The target is a bacterial DUF1902 domain-containing protein.

Target sequence: MSAMQKPLLIRVEWDEEAAVWSADSDDIPGLATEASTVDDLTDKLKQMIPELLVLNGIHLAGDIAYEILIRRFDSISAHAA

Starting antibody Fv, numbered sequentially along each chain: VH: QVQLQQSGPELVRPGASVKMSCKASGYTFTDYEMHWVKQRPGQALEWIGMIIPDSGEVTLNQKFRGKATLNVDKSSNTAYMQLSSLTSEDSAVYYCARKRPYIKYWGQGTTLTVSS VL: DIQMTQSPASLSASVGETVTITCRASENILDVLTWYQQKQGKSPQLLVYNADRLREGVPSRFSGSGSGTQFSLKINSLQPEDFGGYFCQHSVKYPYTFGGGTKLEVK

In silico complex, binder last:
């Protein structure tokens, strides 16, 4: 990457209702997908990201760098022995 | 629970402006896009645009440039849409909707009536 | 802008029948297609995302299919609560656009 550009940021969250990991990005318009595992999600992202960039007229030199940030909210009872 | 509570119905005259609100609760307001959608009676939905609450960045459908202005107030978790130079064509129900990753949560709608 | 052509515009059917509603996109939208149900006087409700994924709680008699430019929503064994409006929408790029809608009425 000669352009000094940061990696594309992919936000990944556990969707409790659907029991899947969901992905979106402010950097990649149209990116909205999900999978049951992070590994499967990553495989989908590798296919989708180049296609969505092309469809949106976004041209990046060289390899496409991206970063996945995974967030899952949970709580634990204080009464555990 | 995620809730989007929109302001009440508006009856306005042609040429005026109106500002409607969408108060969000049950989630971190700044983490999700807010979208606005128009529906005239018996017609399809039209996407007006969206705002990213954290940055204030707005993307509008070109059809609504000069018509709609989108804003947020992060301190009150409220999104706003102002419609200007109102005509009868602006009479519709207006929805706010949260996206990420999909548009899943909708407000109840605000009915705008523009009449002379 | 991507045009979403939805058909039929209206459809009459009886409880227990199977119906199919179609959407065609004027450009490739991958699988970035959403189906909504809208009952009269109500907000749209998400049914299907990513062309074929049902929202949690949507009955399995609903199914979506398609990719690229051709998409379908199929409703097997219609129930009384299934009558109403149906819309497709793409979100692959801005502006988002909706199909013209299908009004599903009891015969």
């Amino acid at each position: 990457m000669s352009a000094m550009q940061k990696p594309l940021l992919i936000r990944v969250e556990w969707d409790e209702e659907a029991a899947v990991w969901s992905a979106d990005s402010d950097d990649i318009p149209g990116l909205a997908t999900e999978a049951s595992t992070v590994d499967d999600l990553t495989d989908k992202l590798k296919q989708m990201i180049p296609e969505l960039l092309v469809l949106n007229g976004i041209h990046l030199a060289g390899d496409i760098a991206y970063e996945i940030l995974i967030r899952r909210f949970d709580s634990i009872s204080a009464h555990a022995a | 629970q995620v809730q989007l509570q929109q302001s009440g119905p508006e009856l306005v005259r042609p040429g005026a402006s109106v500002k409607m609100s969408c108060k969000a609760s049950g989630y971190t307001f700044t983490d999700y896009e807010m979208h606005w959608v128009k529906q005239r009676p018996g017609q399809a939905l039209e996407w007006i645009g969206m705002i990213i609450p954290d940055s204030g960045e707005v993307t509008l459908n070109q059809k609504f440039r000069g018509k709609a202005t989108l804003n947020v107030d992060k301190s009150s978790n409220t999104a706003y849409m102002q419609l200007s130079s109102l005509t009868s064509e602006d009479s519709a129900v207006y929805y706010c909707a949260r996206k990420r990753p999909y548009i899943k949560y909708w407000g109840q709608g605000t009915t705008l009536t523009v009449s002379s | 802008d991507i045009q979403m052509t939805q058909s039929p515009a209206s459809l009459s059917a009886s409880v227990g029948e199977t119906v199919t509603i179609t959407c065609r996109a004027s450009e490739n939208i991958l699988d970035v297609l959403t189906w909504y149900q809208q009952k009269q006087g109500k907000s749209p409700q998400l049914l299907v995302y990513n062309a074929d994924r049902l929202r949690e709680g949507v009955p399995s008699r609903f199914s979506g299919s398609g990719s690229g430019t051709q998409f379908s929503l199929k409703i097997n064994s219609l129930q009384p609560e299934d009558f109403g409006g149906y819309f497709c929408q793409h979100s692959v790029k801005y502006p988002y656009t909706f199909g013209g809608g299908t009004k599903l009425e009891v015969k």

All structures and binding effects described here are computed predictions, not experimental measurements.

Q: What does heavy-chain D54S, in CDR-H2, do to the starting design?

A: The score is essentially unchanged. Neither aspartate nor serine makes steady contact with the target, so the charge here seems to matter little. The starting design remains the current lead.

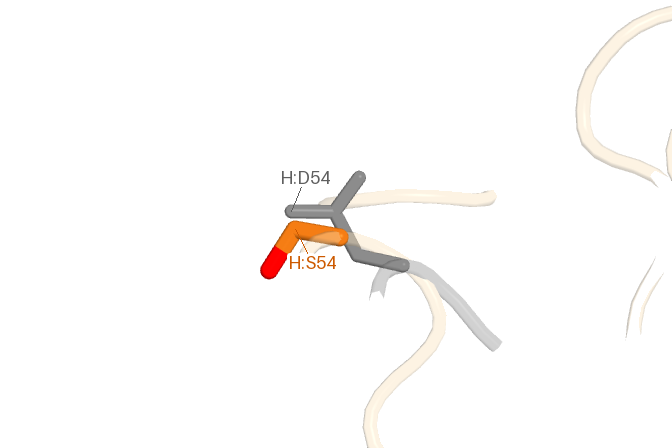
Heavy-chain D54S is shown with the old side chain gray and the new one orange; target residues, blue in these close-ups, are too distant to appear. The close-ups each come from a single predicted structure, whose polar contacts are dashed; the discussion ignores those that don't recur across predictions.

Q: How do light-chain L30I, N50D and R53S fare together?

A: This design is far inferior by the score and has no reliable pose. In the current lead, L30 rests against the target's helical E51, L52 and L55. In CDR-L2, N50 grazes target A32 and T33, and R53 forms a salt bridge with target E34. Removing a positive charge and adding a negative one near E34 may be costly, but no substitution is isolated.

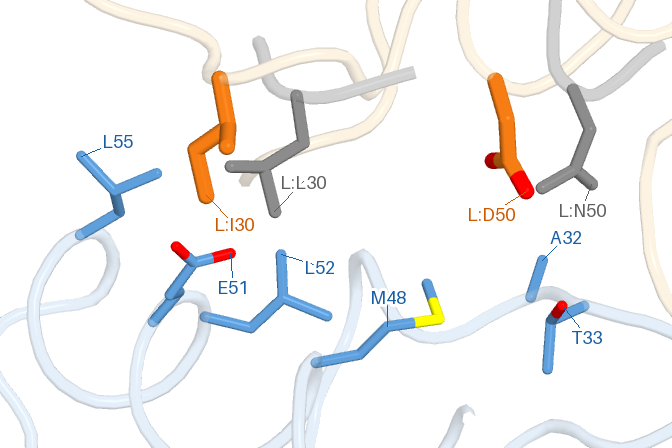
Light-chain L30I and N50D are shown with target A32, T33, M48, E51, L52 and L55.

Q: What follows from heavy-chain I52N, in CDR-H2?

A: The two designs are about level by the score. Packing against target D26 gives way to a hydrogen bond with it, apparently an even trade. The current lead keeps I52.

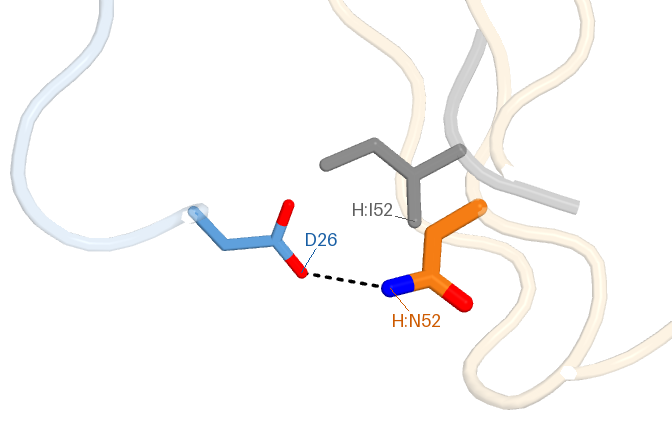
Heavy-chain I52N is shown beside target D26.

Q: What about heavy-chain P53V, the next position along?

A: It is superior by the score and becomes the current lead. Neither residue steadily touches the target, though light-chain N50 gains a hydrogen bond to the backbone of target A32. Replacing proline may let the loop settle differently, an indirect effect that the contacts cannot establish.

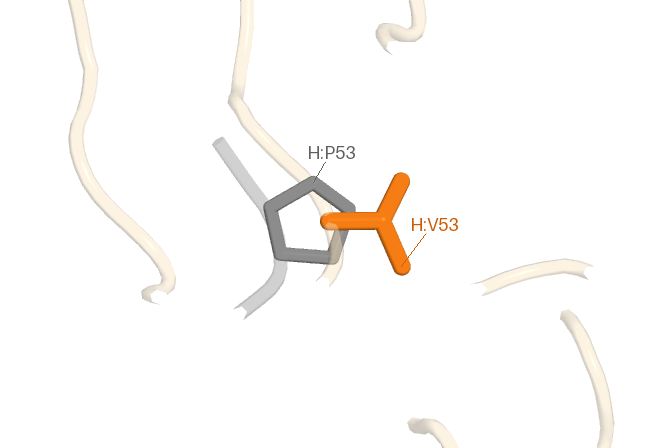
Heavy-chain P53V is shown, with no target residue near enough to draw.

Q: With V53 in place, what does heavy-chain D31T do?

A: The result is inferior by the score. D31, in CDR-H1, forms a salt bridge with R71 on a target strand, whereas neutral threonine finds no steady partner. The light-chain N50 bond to target A32 also disappears. The acidic side chain seems useful here.

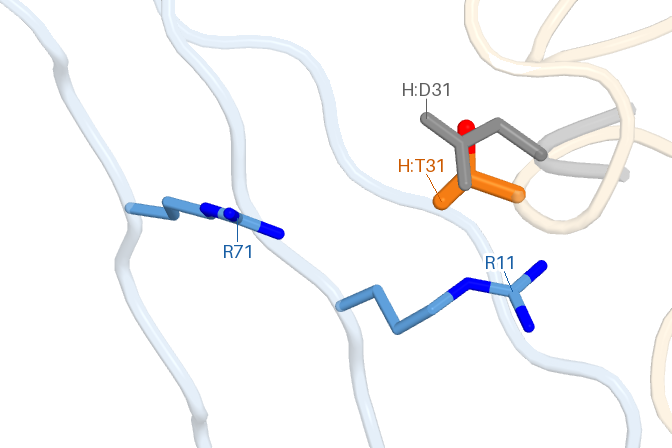
Heavy-chain D31T is shown with target R11 and R71.

Q: How does heavy-chain D31H perform alongside light-chain S91N and Y96S?

A: By the score, the combination is inferior. H31 hydrogen-bonds to target R71 and lies against it and F73, but the salt bridge is gone. In CDR-L3, N91 brushes target P29 and G30 as serine did, while S96 loses tyrosine's faint contact with P29.

Heavy-chain R100 trades its salt bridge to target E13 for one to D26, and heavy-chain K104 loses its bridge to target E17. The result fits a preference for aspartate at 31, without isolating it.

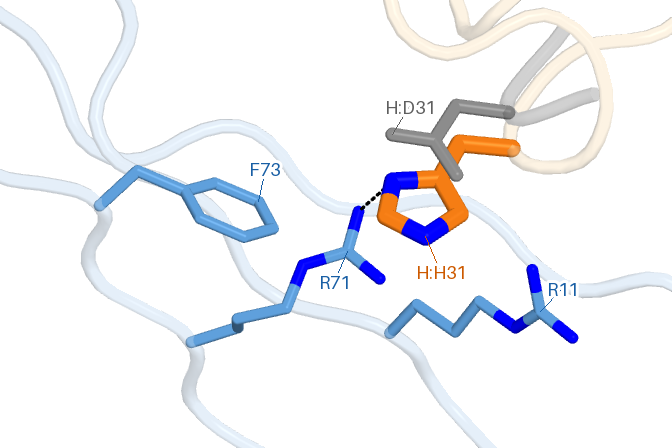
Heavy-chain D31H is shown with target R11, R71 and F73.

Q: What happens with heavy-chain P101I plus light-chain D31N and E56I?

A: The design proves far inferior by the score, and its pose is uncertain. In the current lead, P101 of CDR-H3 nestles against target S22, D24 and A32, while light-chain D31 and E56 only skim target M48 and E17, respectively. Losing the compact, rigid proline is a plausible cause, though the other substitutions may contribute.

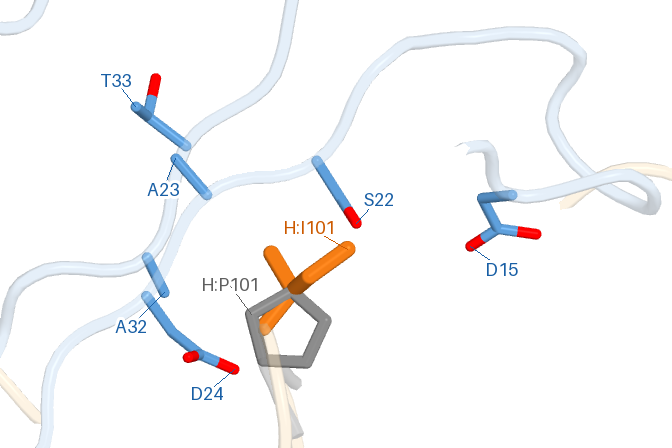
Heavy-chain P101I is shown with target D15, S22, A23, D24, A32 and T33.

Q: How does heavy-chain Y105H, at the end of CDR-H3, compare?

A: Superior by the score, it takes over as the current lead. Tyrosine only grazes target E17, and histidine makes no steady contact, so the contacts leave the gain unexplained.

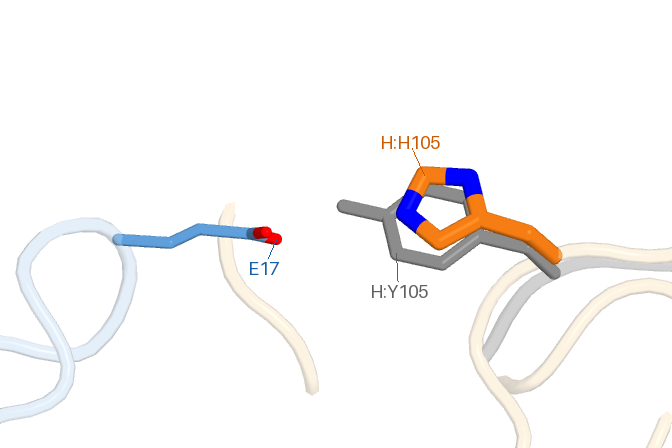
Heavy-chain Y105H is shown near target E17.

Q: On this V53 and H105 background, what does heavy-chain Y102R bring?

A: It comes out inferior by the score. The CDR-H3 tyrosine lies against target A32, while arginine instead forms a salt bridge with target E34. Heavy-chain I52 gains packing on target D26, but three contacts disappear: heavy-chain P101 with target S22, heavy-chain K104 with target D15, and light-chain Y49's hydrogen bond with E34. In this setting, the new charge pair apparently cannot offset the losses.

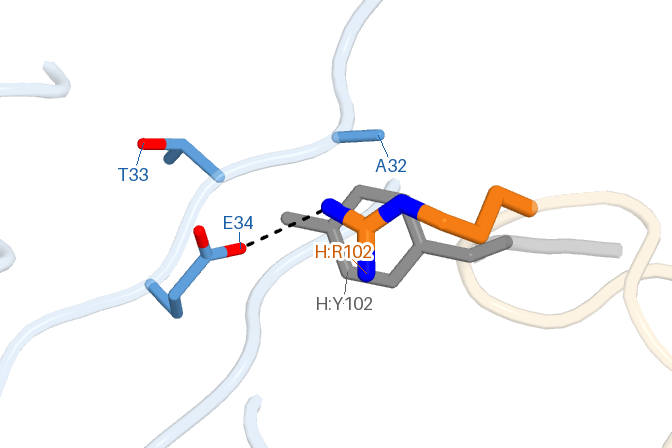
Heavy-chain Y102R is shown with target A32, T33 and E34.

Q: What comes of heavy-chain R100N and P101A with light-chain L30A?

A: The score marks this design as far inferior, and no dependable pose emerges. The substitutions remove R100's salt bridges to target E13 and D24, the proline that fits against target S22, D24 and A32, and the leucine that covers the target helix. Shrinking all three probably removes too much support, though their shares are unknown.

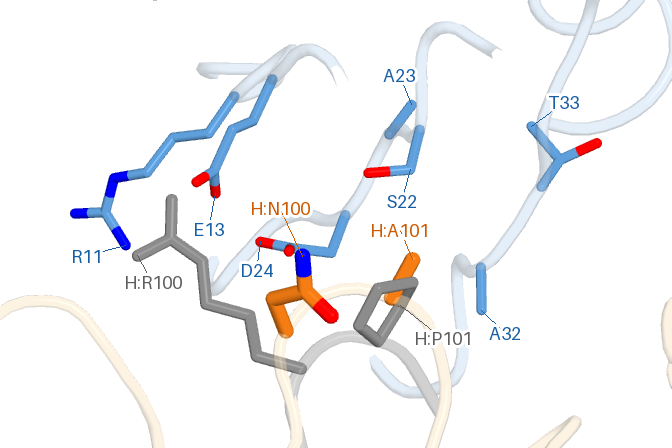
Heavy-chain R100N and P101A are shown with target R11, E13, S22, A23, D24, A32 and T33.

Q: And heavy-chain R100Y on its own?

A: It is inferior to the current lead by the score. Tyrosine hydrogen-bonds to the backbone of target R11, E13 and S22 and packs against E13, S22 and D24. Heavy-chain D31 and Y32 also gain hydrogen bonds.

However, arginine's salt bridges to target E13 and D24 vanish, as do light-chain Y49's bond to target E34 and light-chain R55's bridge to target E17. This acidic patch seems to prefer a positive charge, even with target R11 and R71 nearby.

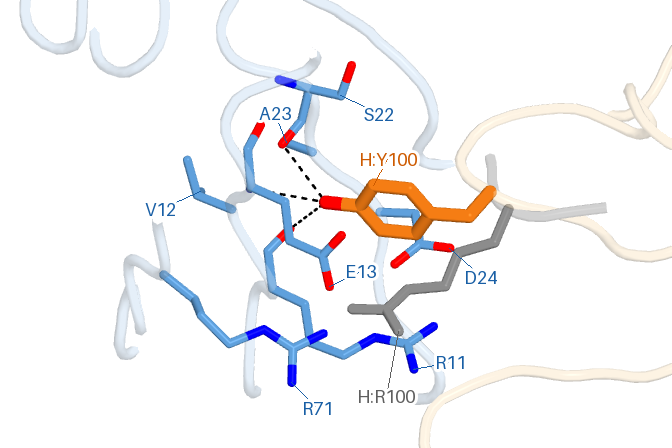
Heavy-chain R100Y is shown with target R11, V12, E13, S22, A23, D24 and R71.

Q: What is the effect of heavy-chain Y32E, E33Q and Y102R together?

A: This design is superior by the score, and all three substitutions pass into the current lead. In CDR-H1, position 32 has no steady contact before or after. E33 sits near the like charge of target D26, whereas Q33 hydrogen-bonds to it. R102 bridges to target E34 and now also keeps the packing on target A32 and bonds to its backbone. Light-chain N50 replaces Y49 as a hydrogen-bond partner of E34.

Since Y102R alone is inferior, one or both CDR-H1 substitutions appear to make the difference, plausibly by relieving repulsion at D26.

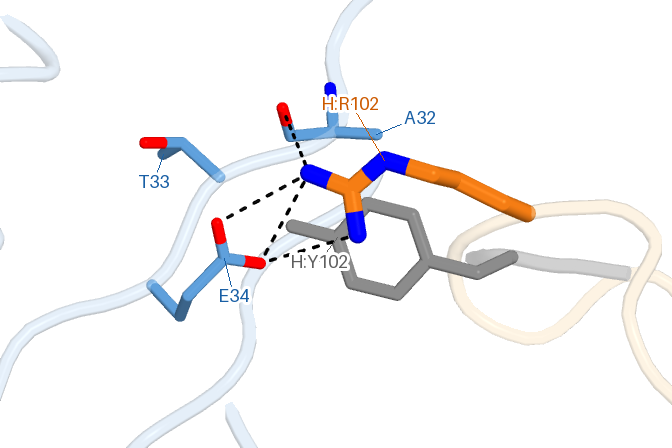
Heavy-chain Y102R is shown with target A32, T33 and E34.

Q: Where does light-chain V92P, in CDR-L3, stand?

A: By the score it is inferior. Proline keeps the backbone hydrogen bond to target N56 and adds packing on target L55, so the contacts do not explain the decline. Its ring may constrain the loop unfavorably.

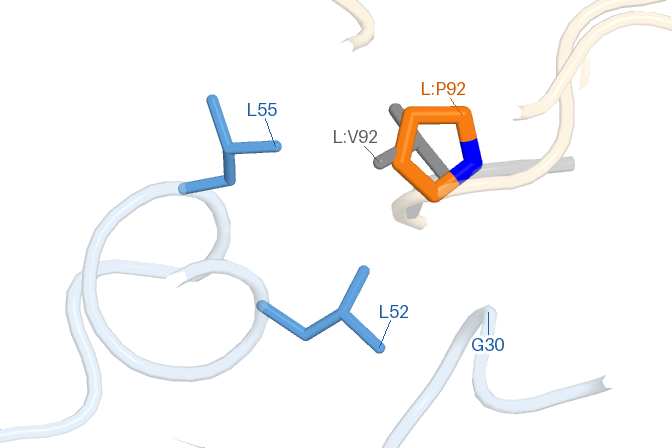
Light-chain V92P is shown with target G30, L52 and L55.

Q: How do heavy-chain K99G and R102Y combine with light-chain V32L?

A: They give a design that is inferior by the score. G99 loses lysine's slight contact with target D24 and L31, while light-chain L32 presses on target G30, which valine only brushes. Y102 still lies against target A32 but gives up the backbone bond and the E34 salt bridge. Heavy-chain R100 also swaps its bridge to target E13 for one to D26. Lost polar contacts may explain the result, but no substitution can be singled out.

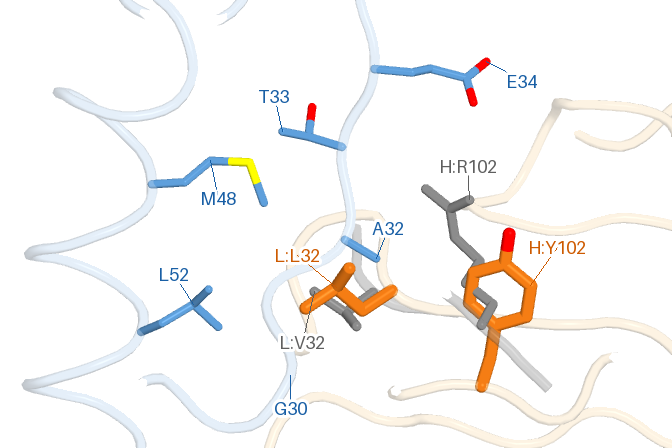
Heavy-chain R102Y and light-chain V32L are shown with target G30, A32, T33, E34, M48 and L52.

Q: What does heavy-chain P101D do?

A: The substitution is inferior by the score. Aspartate stays against target D24 but loses proline's contact with A32. Neighboring heavy-chain R102 leaves target A32 and E34 and pairs with D15 instead. An acid probably suits this acidic surface poorly, and proline may help hold the loop in position.

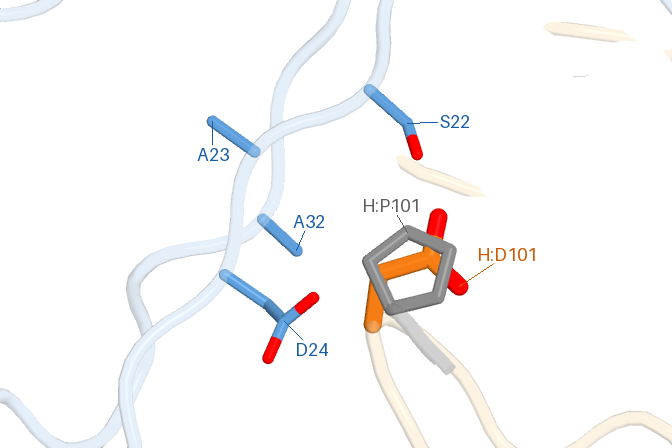
Heavy-chain P101D is shown with target S22, A23, D24 and A32.

The best design overall carries heavy-chain Y32E, E33Q, P53V, Y102R and Y105H, with the light chain unchanged. It is far superior to the start by the score, and its predicted interface is moderately confident.

Final sequences: VH: QVQLQQSGPELVRPGASVKMSCKASGYTFTDEQMHWVKQRPGQALEWIGMIIVDSGEVTLNQKFRGKATLNVDKSSNTAYMQLSSLTSEDSAVYYCARKRPRIKHWGQGTTLTVSS VL: DIQMTQSPASLSASVGETVTITCRASENILDVLTWYQQKQGKSPQLLVYNADRLREGVPSRFSGSGSGTQFSLKINSLQPEDFGGYFCQHSVKYPYTFGGGTKLEVK

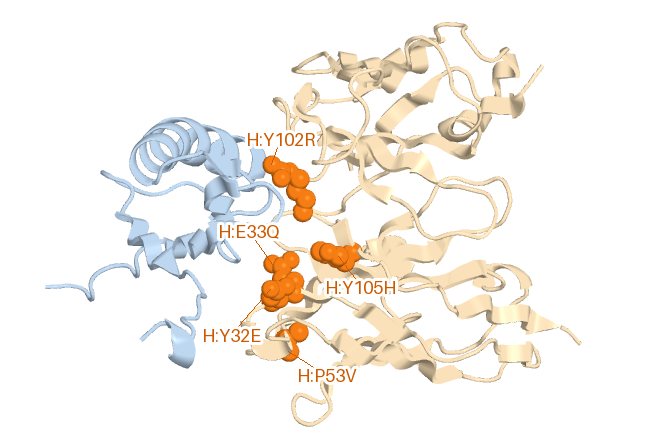
The final complex is shown with the target pale blue, the binder pale orange and the side chains that differ from the start as orange spheres.

For this target, the predictions favor a CDR-H3 that answers acidic residues with positive charge: heavy-chain R100 for target E13 and D24, with a compact P101 against D24 and A32. Heavy-chain R102 suits target E34 and A32, but is favored only alongside the CDR-H1 substitutions. Target R71 favors an acid at heavy-chain 31, while target D26 appears to suit a neutral hydrogen-bonding residue at heavy-chain 33.

The modelled interface also retains light-chain L30 against the target helix, light-chain V92's backbone bond to target N56, and salt bridges from heavy-chain K104 and light-chain R55 to target E17, though these contacts are less directly tested. Heavy-chain V53 and H105 are favored despite making no steady contact.

The predictions argue against an acid at heavy-chain 101, proline at light-chain 92, giving up the salt bridges at heavy-chain 31 or 100, and shrinking several central side chains at once. Extra contacts alone do not ensure stronger predicted binding.